Mutating a minibinder against a GNAT-family acetyltransferase

The target, a GNAT-family acetyltransferase from the Terrabacteria group, has the sequence: MKLEMREDRAVLIDDEKVVAYCSFVEEKDVWMIEHTVVDEAYQGQGLAKKVFLKVVQEARKQGKKIVPICSYAIHQFEKDESLKDVLKG

The starting binder, of 91 residues, has the sequence: SLFSASFFTLSRRVRRRIRRAYYEFIERNLPEYRRILRAAQQQNQQNQQDQDQDDEQFEQQQFIFQQIQEQFLRNIRRDFRRFLRRRLRRD

Folding the sequences together gives this model.
């Protein structure tokens, strides 16, 4: 599987098919994570975490702060104290 | 989507104003949304015992909370489109 960043999301690709993604909307230094989605056939393999953490890594690199909207992102920010450096407000 | 190809035909100045307004709408409504979502998560958490299992189970159970999430996004986008329409009429 190939993990890559696009303009508005991180994606995991298997045989040219997007099988997971984490998408956001950008306003200046804020990324609002609206969706974290895993293809039904690929669920239970930790792919949501991979695409989510890719977005977190890119936010850190670019000096962005995250507003978690999707339930997966909210859960991750609530349970993992190491993510607080990129949490907006 | 709110930020489709037709959005990118707009000027940079107009696109910036639309994105800022969308962010303001999101921020204004986040506290109520988070309260509703947290209440639903607390009901679900009564049966959880292991943090490692919670991660895999949460990924599979995410569809349970998706309705709340999608309703929030639909409401925001509807109200935002209404707000933009009123702005354009005034201008």
């Amino acid at each position: 599987m190939k993990l890559e960043m696009r303009e508005d999301r991180a994606v995991l690709i298997d045989d040219e098919k997007v099988v997971a993604y984490c998408s956001f909307v950008e306003e200046k230094d804020v990324w609002m994570i609206e969706h974290t989605v895993v293809d039904e056939a690929y669920q239970g393999q930790g792919l949501a975490k991979k695409v989510f953490l890719k977005v977190v890594q890119e936010a850190r690199k670019q000096g962005k702060k995250i507003v978690p909207i999707c339930s997966y992102a909210i859960h991750q920010f609530e349970k993992d104290e190491s993510l607080k450096d990129v949490l907006k407000g | 989507s709110l930020f489709s190809a037709s959005f990118f035909t707009l000027s940079r100045r107009v696109r910036r104003r639309i994105r800022r307004a969308y962010y303001e709408f999101i921020e204004r409504n986040l506290p109520e949304y988070r309260r509703i979502l947290r209440a639903a998560q607390q009901q679900n958490q009564q049966n959880q015992q292991d943090q490692d299992q919670d991660d895999e189970q949460f990924e599979q159970q995410q569809f349970i909370f998706q309705q709340i999430q999608e309703q929030f996004l639909r409401n925001i986008r509807r109200d935002f489109r209404r707000f933009l329409r009123r702005r354009l009429r005034r201008d």

The site spans the target's strands around V25, M32 and E34, the loop containing I69, and the helices bearing A48 and S71 to K79. The binder's second helix lays Y22, Y23 and I26 against target residues including V25, M32 and I69. Its third helix runs past target H35 and S71, with salt bridges from binder D55 to target K79 and from binder R77 to target E34.

All structures and outcomes here are computed, so stronger or weaker binding is a prediction and never a measurement. Each design is made from, and compared with, the best so far, called the parent.

Design 1 is Q53L+F58L+Q69E, and its predicted binding is stronger. Binder F58, on the third helix, lay against target S71, Y72 and H75; the smaller leucine leaves S71 and reaches Q76 and K79. Binder L53, in a loop, grazes K79, where glutamine had no lasting contact. On the third helix, Q69 hydrogen-bonded to the backbone of target E34 and S71, whereas E69 concentrates on S71, bonding to both backbone and side chain. A carboxylate is a good acceptor for such groups, but this design alone cannot apportion the credit. It becomes the parent.

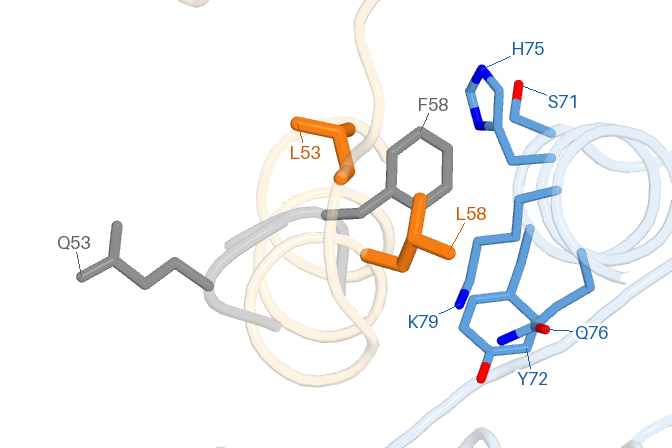
F58L and Q53L beside target S71, Y72, H75, Q76 and K79, with old side chains in gray, new ones in orange and target residues in blue. In every panel, a dashed line is a polar contact in that particular model; the discussion ignores those that don't recur across predictions.

Design 2, E69V, makes predicted binding much weaker, and no reliable complex emerges. Valine's short, nonpolar side chain cannot accept the hydrogen bonds that glutamate takes from target S71, which probably explains the loss.

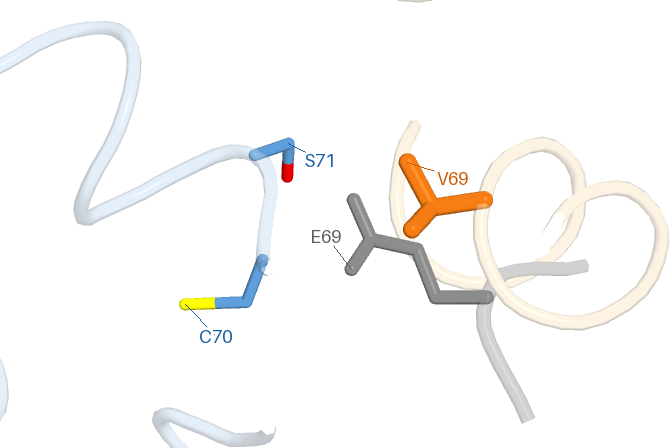
E69V beside target C70 and S71.

Design 3 is S1D+Y22M+I76Y. Predicted binding is again much weaker, with no dependable placement of the binder. In the parent, binder S1 only brushes target D8 and R9, and I76 brushes target I69. Binder Y22 does more, covering target V25 and M32 with its ring and hydrogen-bonding to E34. Methionine has neither ring nor hydroxyl, making it a plausible culprit, though the other mutations cannot be excluded.

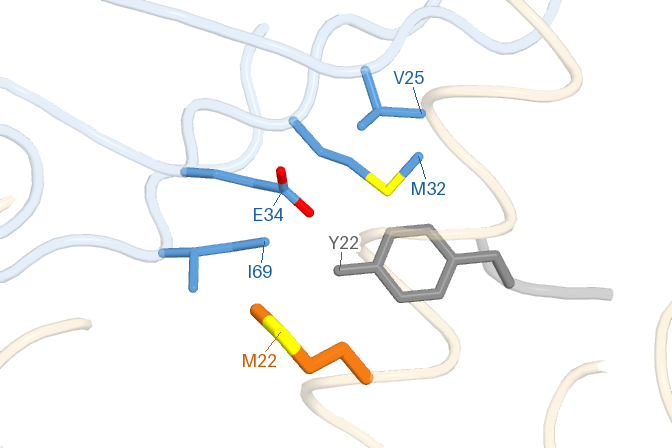
Y22M, with the variant laid onto the parent's pose, near target V25, M32, E34 and I69.

With I26Q+F63Y+L73A, design 4 has far weaker predicted binding and an uncertain position on the target. Binder I26 sat against target M32 and I69, F63 against E40 and Q43, and L73 against E34 and H35. Glutamine brings a polar group to a greasy patch, tyrosine adds a hydroxyl, and alanine removes most of a side chain. Any of these could contribute.

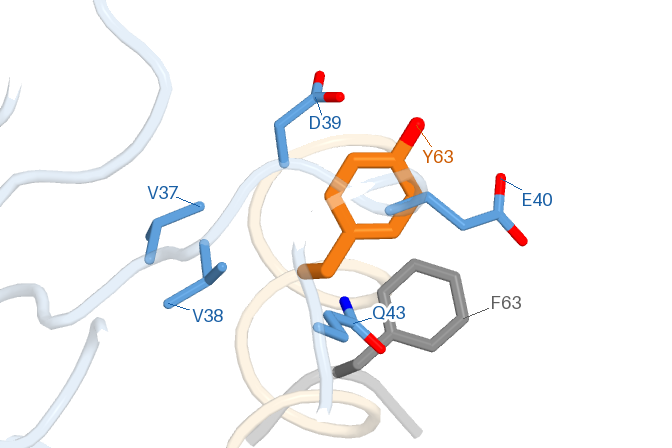
F63Y near target V37, V38, D39, E40 and Q43.

D55N, in design 5, gives weaker predicted binding. Binder D55, on the third helix, forms salt bridges with target K49 and K79 and a hydrogen bond to Q76. Asparagine still touches K49 and hydrogen-bonds to Q76 and K79, but the salt bridges are gone, as is the contact of binder L58 with K79. Since the two side chains are nearly the same size, negative charge appears to be what matters between these lysines.

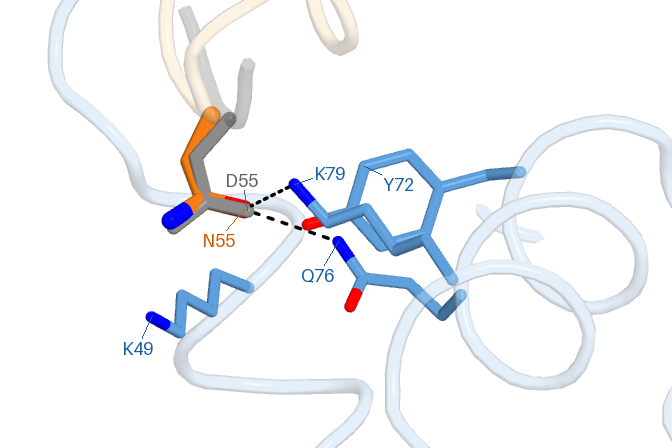
D55N among target K49, Y72, Q76 and K79.

Design 6 carries R34A, and predicted binding weakens. The long arginine reaches from the binder's second helix to rest against target I74, which alanine can only graze. The loss suggests that the arginine's hydrocarbon stem provides useful cover for this nonpolar residue.

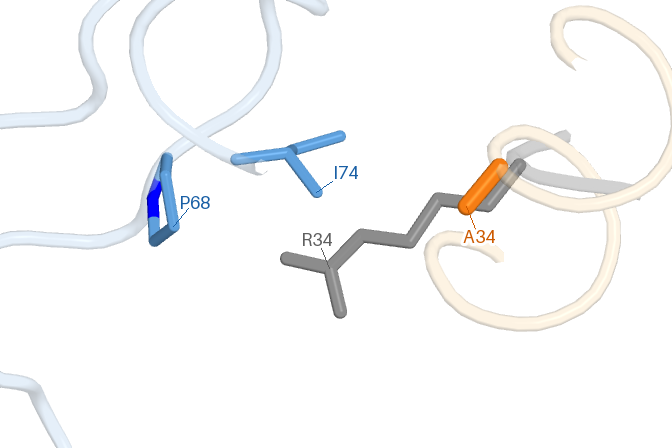
R34A near target P68 and I74.

For design 7, D52E+F63P+F65V, predicted binding is about the same. Binder loop position 52 has no persistent target contact with either acid. Proline at 63 gives up the phenylalanine's contacts with target E40 and Q43, while V65 lightly touches target S71, which F65 does not hold in this parent. Elsewhere binder Y33 regains target I69 and R34 leaves I74, so gains and losses may cancel. The parent is kept.

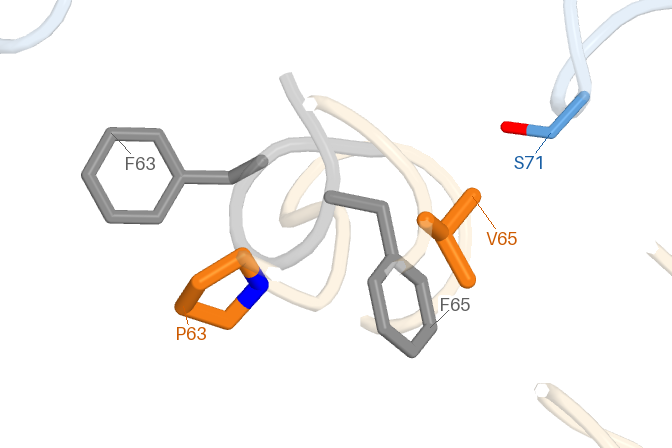
F63P and F65V near target S71, with the old binder laid onto the new pose.

Design 8, Q41H, also leaves predicted binding essentially unchanged. Binder Q41, on the second helix, hydrogen-bonds to target S71, whereas histidine makes only a glancing contact. That bond seems to be worth little, perhaps because water can satisfy the glutamine equally well.

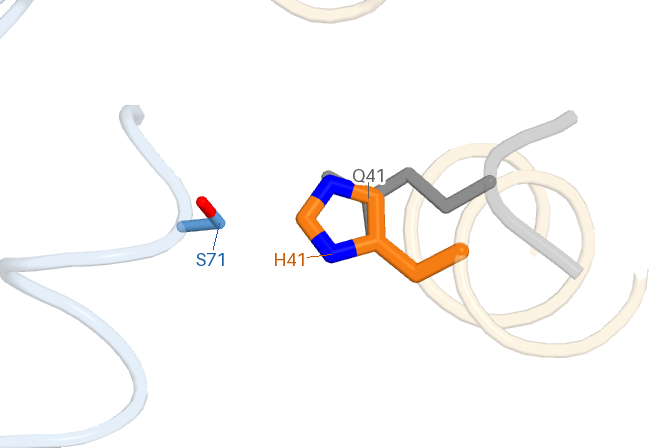
Q41H beside target S71.

E69L gives design 9 much weaker predicted binding, with no trustworthy arrangement of the complex. Leucine is closer to glutamate in length than valine is, yet fares as poorly. The likely problem for both is that they offer target S71 no hydrogen-bond partner.

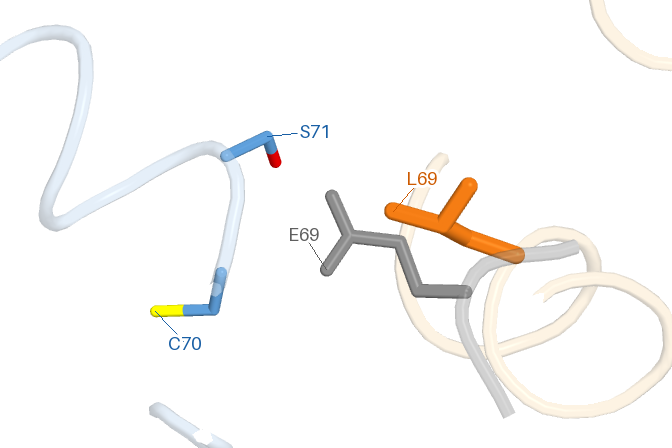
E69L beside target C70 and S71.

In design 10, L53F, predicted binding is weaker. Leucine in this binder loop brushes target K79, and phenylalanine brushes H75 as well. Elsewhere, binder Y33 and F72 gain contact with target I69, while binder R34, E59 and Q62 lose contacts with target I74, Q45 and V37, respectively. The larger ring may shift how the binder sits, but its own light contacts do not explain the result.

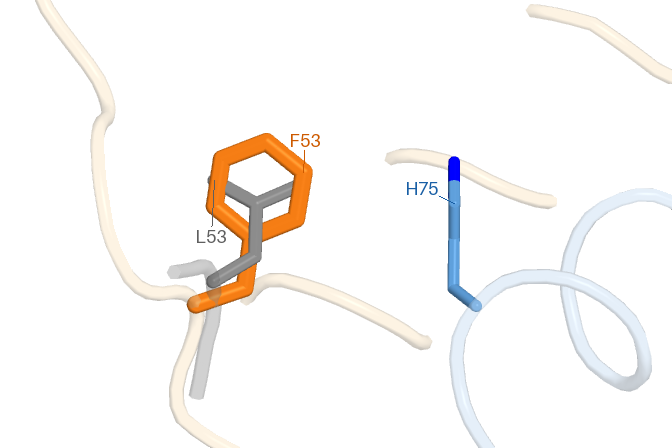
L53F near target H75.

Design 11 is N44I, which makes no appreciable difference to predicted binding. Neither side chain at this position on the binder's second helix keeps contact with the target, so the added hydrophobic surface has nothing there to cover.

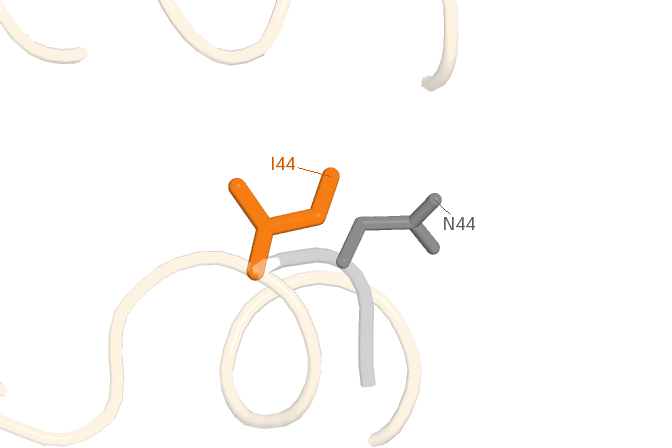
N44I, with no target residue close enough to be drawn.

Design 12, E69Q, restores the starting residue, and predicted binding is weaker. Glutamine hydrogen-bonds to target H35 and the backbone of E34 and S71, and lies against C70, but lacks glutamate's bond to the S71 side chain. Binder E59 also loses bonds to the backbone of target Q45 and G46. Touching more residues is therefore no guarantee of improvement. This reversal isolates Q69E as a contributor to design 1 and suggests an order of preference: carboxylate, then amide, then hydrocarbon.

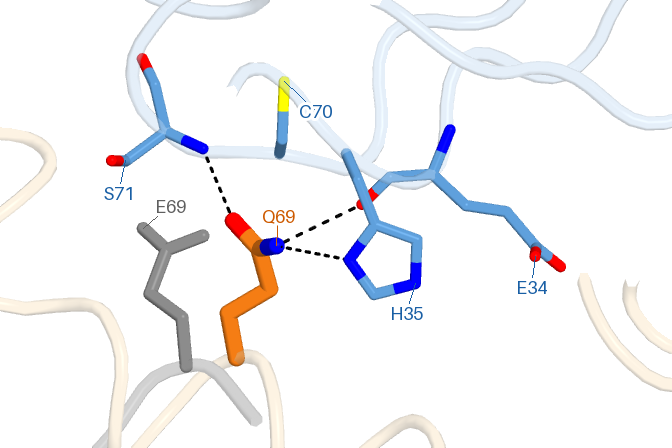
E69Q among target E34, H35, C70 and S71.

With L73I, design 13 has stronger predicted binding. Both side chains extend from the binder's third helix to lie against target E34 and H35, and binder R20 now adds a backbone hydrogen bond with target E27. Isoleucine branches closer to the backbone and may fit this strand surface better, although the unchanged partners leave the cause uncertain. This design is the new parent.

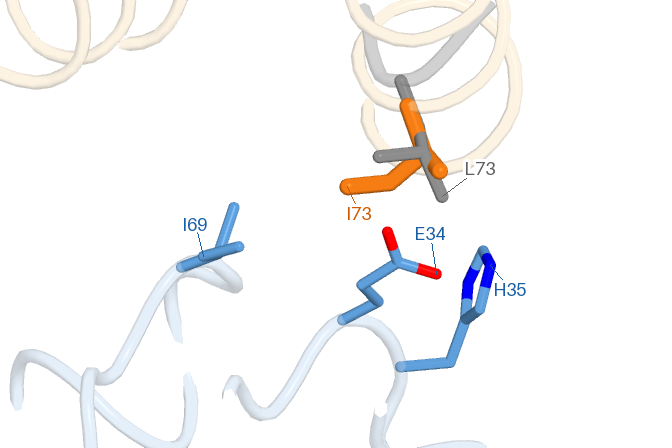
L73I near target E34, H35 and I69.

Q61R, in design 14, leaves predicted binding roughly level. Glutamine on the binder's third helix skims target H75, and the longer arginine lies more fully against it. The extra contact brings no evident benefit, possibly because ordering a flexible side chain has its own cost.

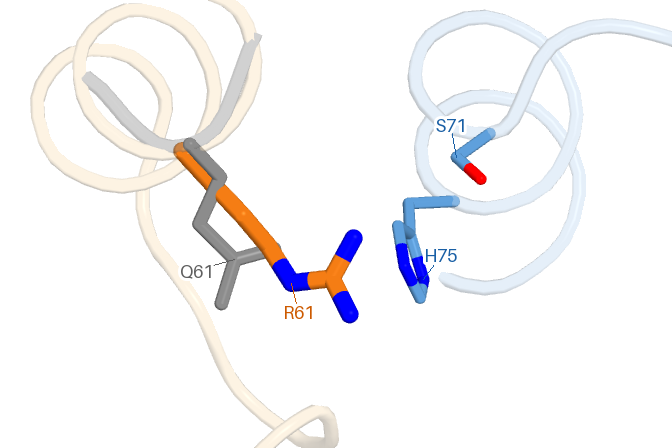
Q61R near target S71 and H75.

Design 15 combines R19K+I26L+L58K, and predicted binding is far weaker, with no convincing docked structure. In the parent, binder R19 hydrogen-bonds to the backbone of target E26, I26 fits against target M32 and I69, and L58 against Y72, H75, Q76 and K79. The first two mutations keep the chemistry but alter reach or shape, while the third brings a positive charge near target K79. Repulsion is plausible, but none is tested separately.

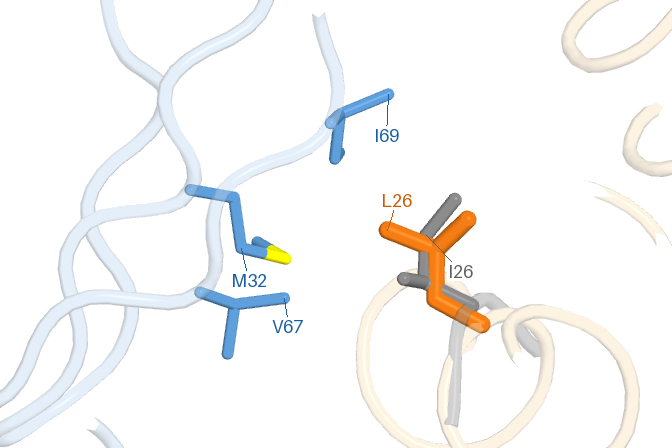
I26L near target M32, V67 and I69.

Design 16 is F65V alone, and predicted binding weakens. Binder F65 has no lasting target contact, and valine merely grazes target S71, so the local contacts explain little. Valine is poorly suited to helices and may unsettle the third one. The same mutation was part of the neutral design 7, but other mutations and a different parent may have masked its cost there.

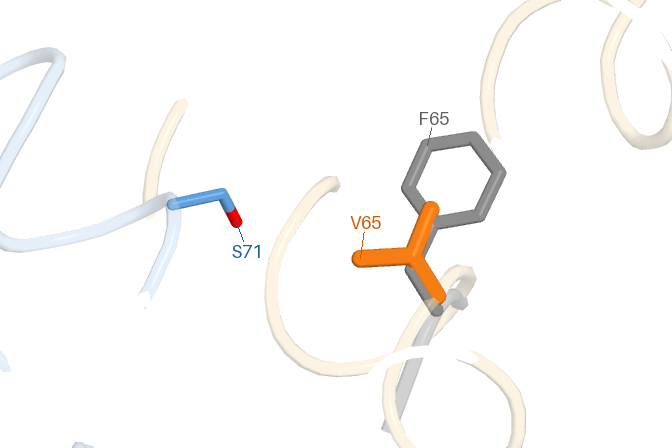
F65V near target S71.

In design 17, Q41I, predicted binding is stronger. Isoleucine replaces the glutamine's hydrogen bond to target S71 with a light touch, and the bond between binder R20 and target E27 disappears. As with Q41H, the bond to S71 proves dispensable in the model. Isoleucine may improve the binder's own packing, but the target contacts do not account for the gain. This design becomes the parent.

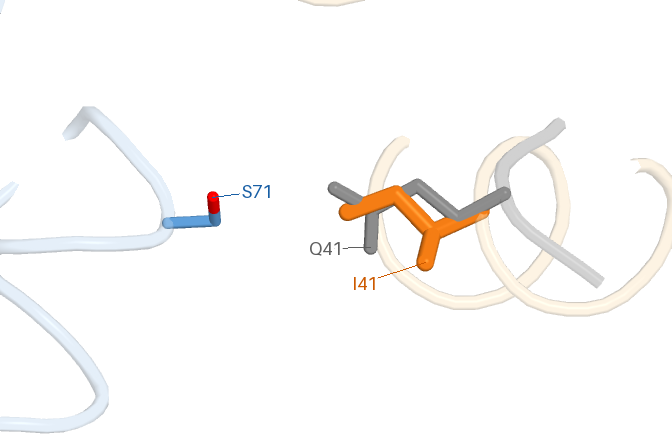
Q41I beside target S71.

The best design overall is design 17, which carries Q41I+Q53L+F58L+Q69E+L73I. Its complex is modeled with confidence, and its predicted binding is much stronger than that of the starting binder.

Its sequence is: SLFSASFFTLSRRVRRRIRRAYYEFIERNLPEYRRILRAAIQQNQQNQQDQDLDDEQLEQQQFIFQQIEEQFIRNIRRDFRRFLRRRLRRD

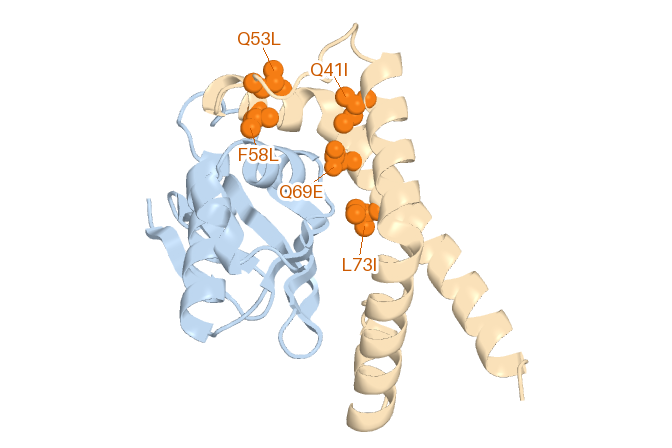
The whole final complex, with the target in pale blue, the binder in pale orange and side chains that differ from the start as orange spheres.

The predictions favor a binder with well-placed negative charges: glutamate at binder position 69 to hydrogen-bond with target S71, and aspartate at 55 between target K49 and K79. They also favor arginine over alanine at 34, against target I74, and isoleucine over leucine at 73, against target E34 and H35. Isoleucine at 41, leucine at 53 and phenylalanine at 65 are preferred for less clear reasons.

Binder Y22 and I26 cover the target's nonpolar V25, M32 and I69, and L58 lies along the helix from Y72 to K79. These look worth keeping, though they were only changed in combinations. Binder positions 44 and 61 tolerate the substitutions tried. Above all, the predictions argue against a nonpolar residue at 69, and also against neutralizing either acid, shortening R34 or enlarging L53 to phenylalanine.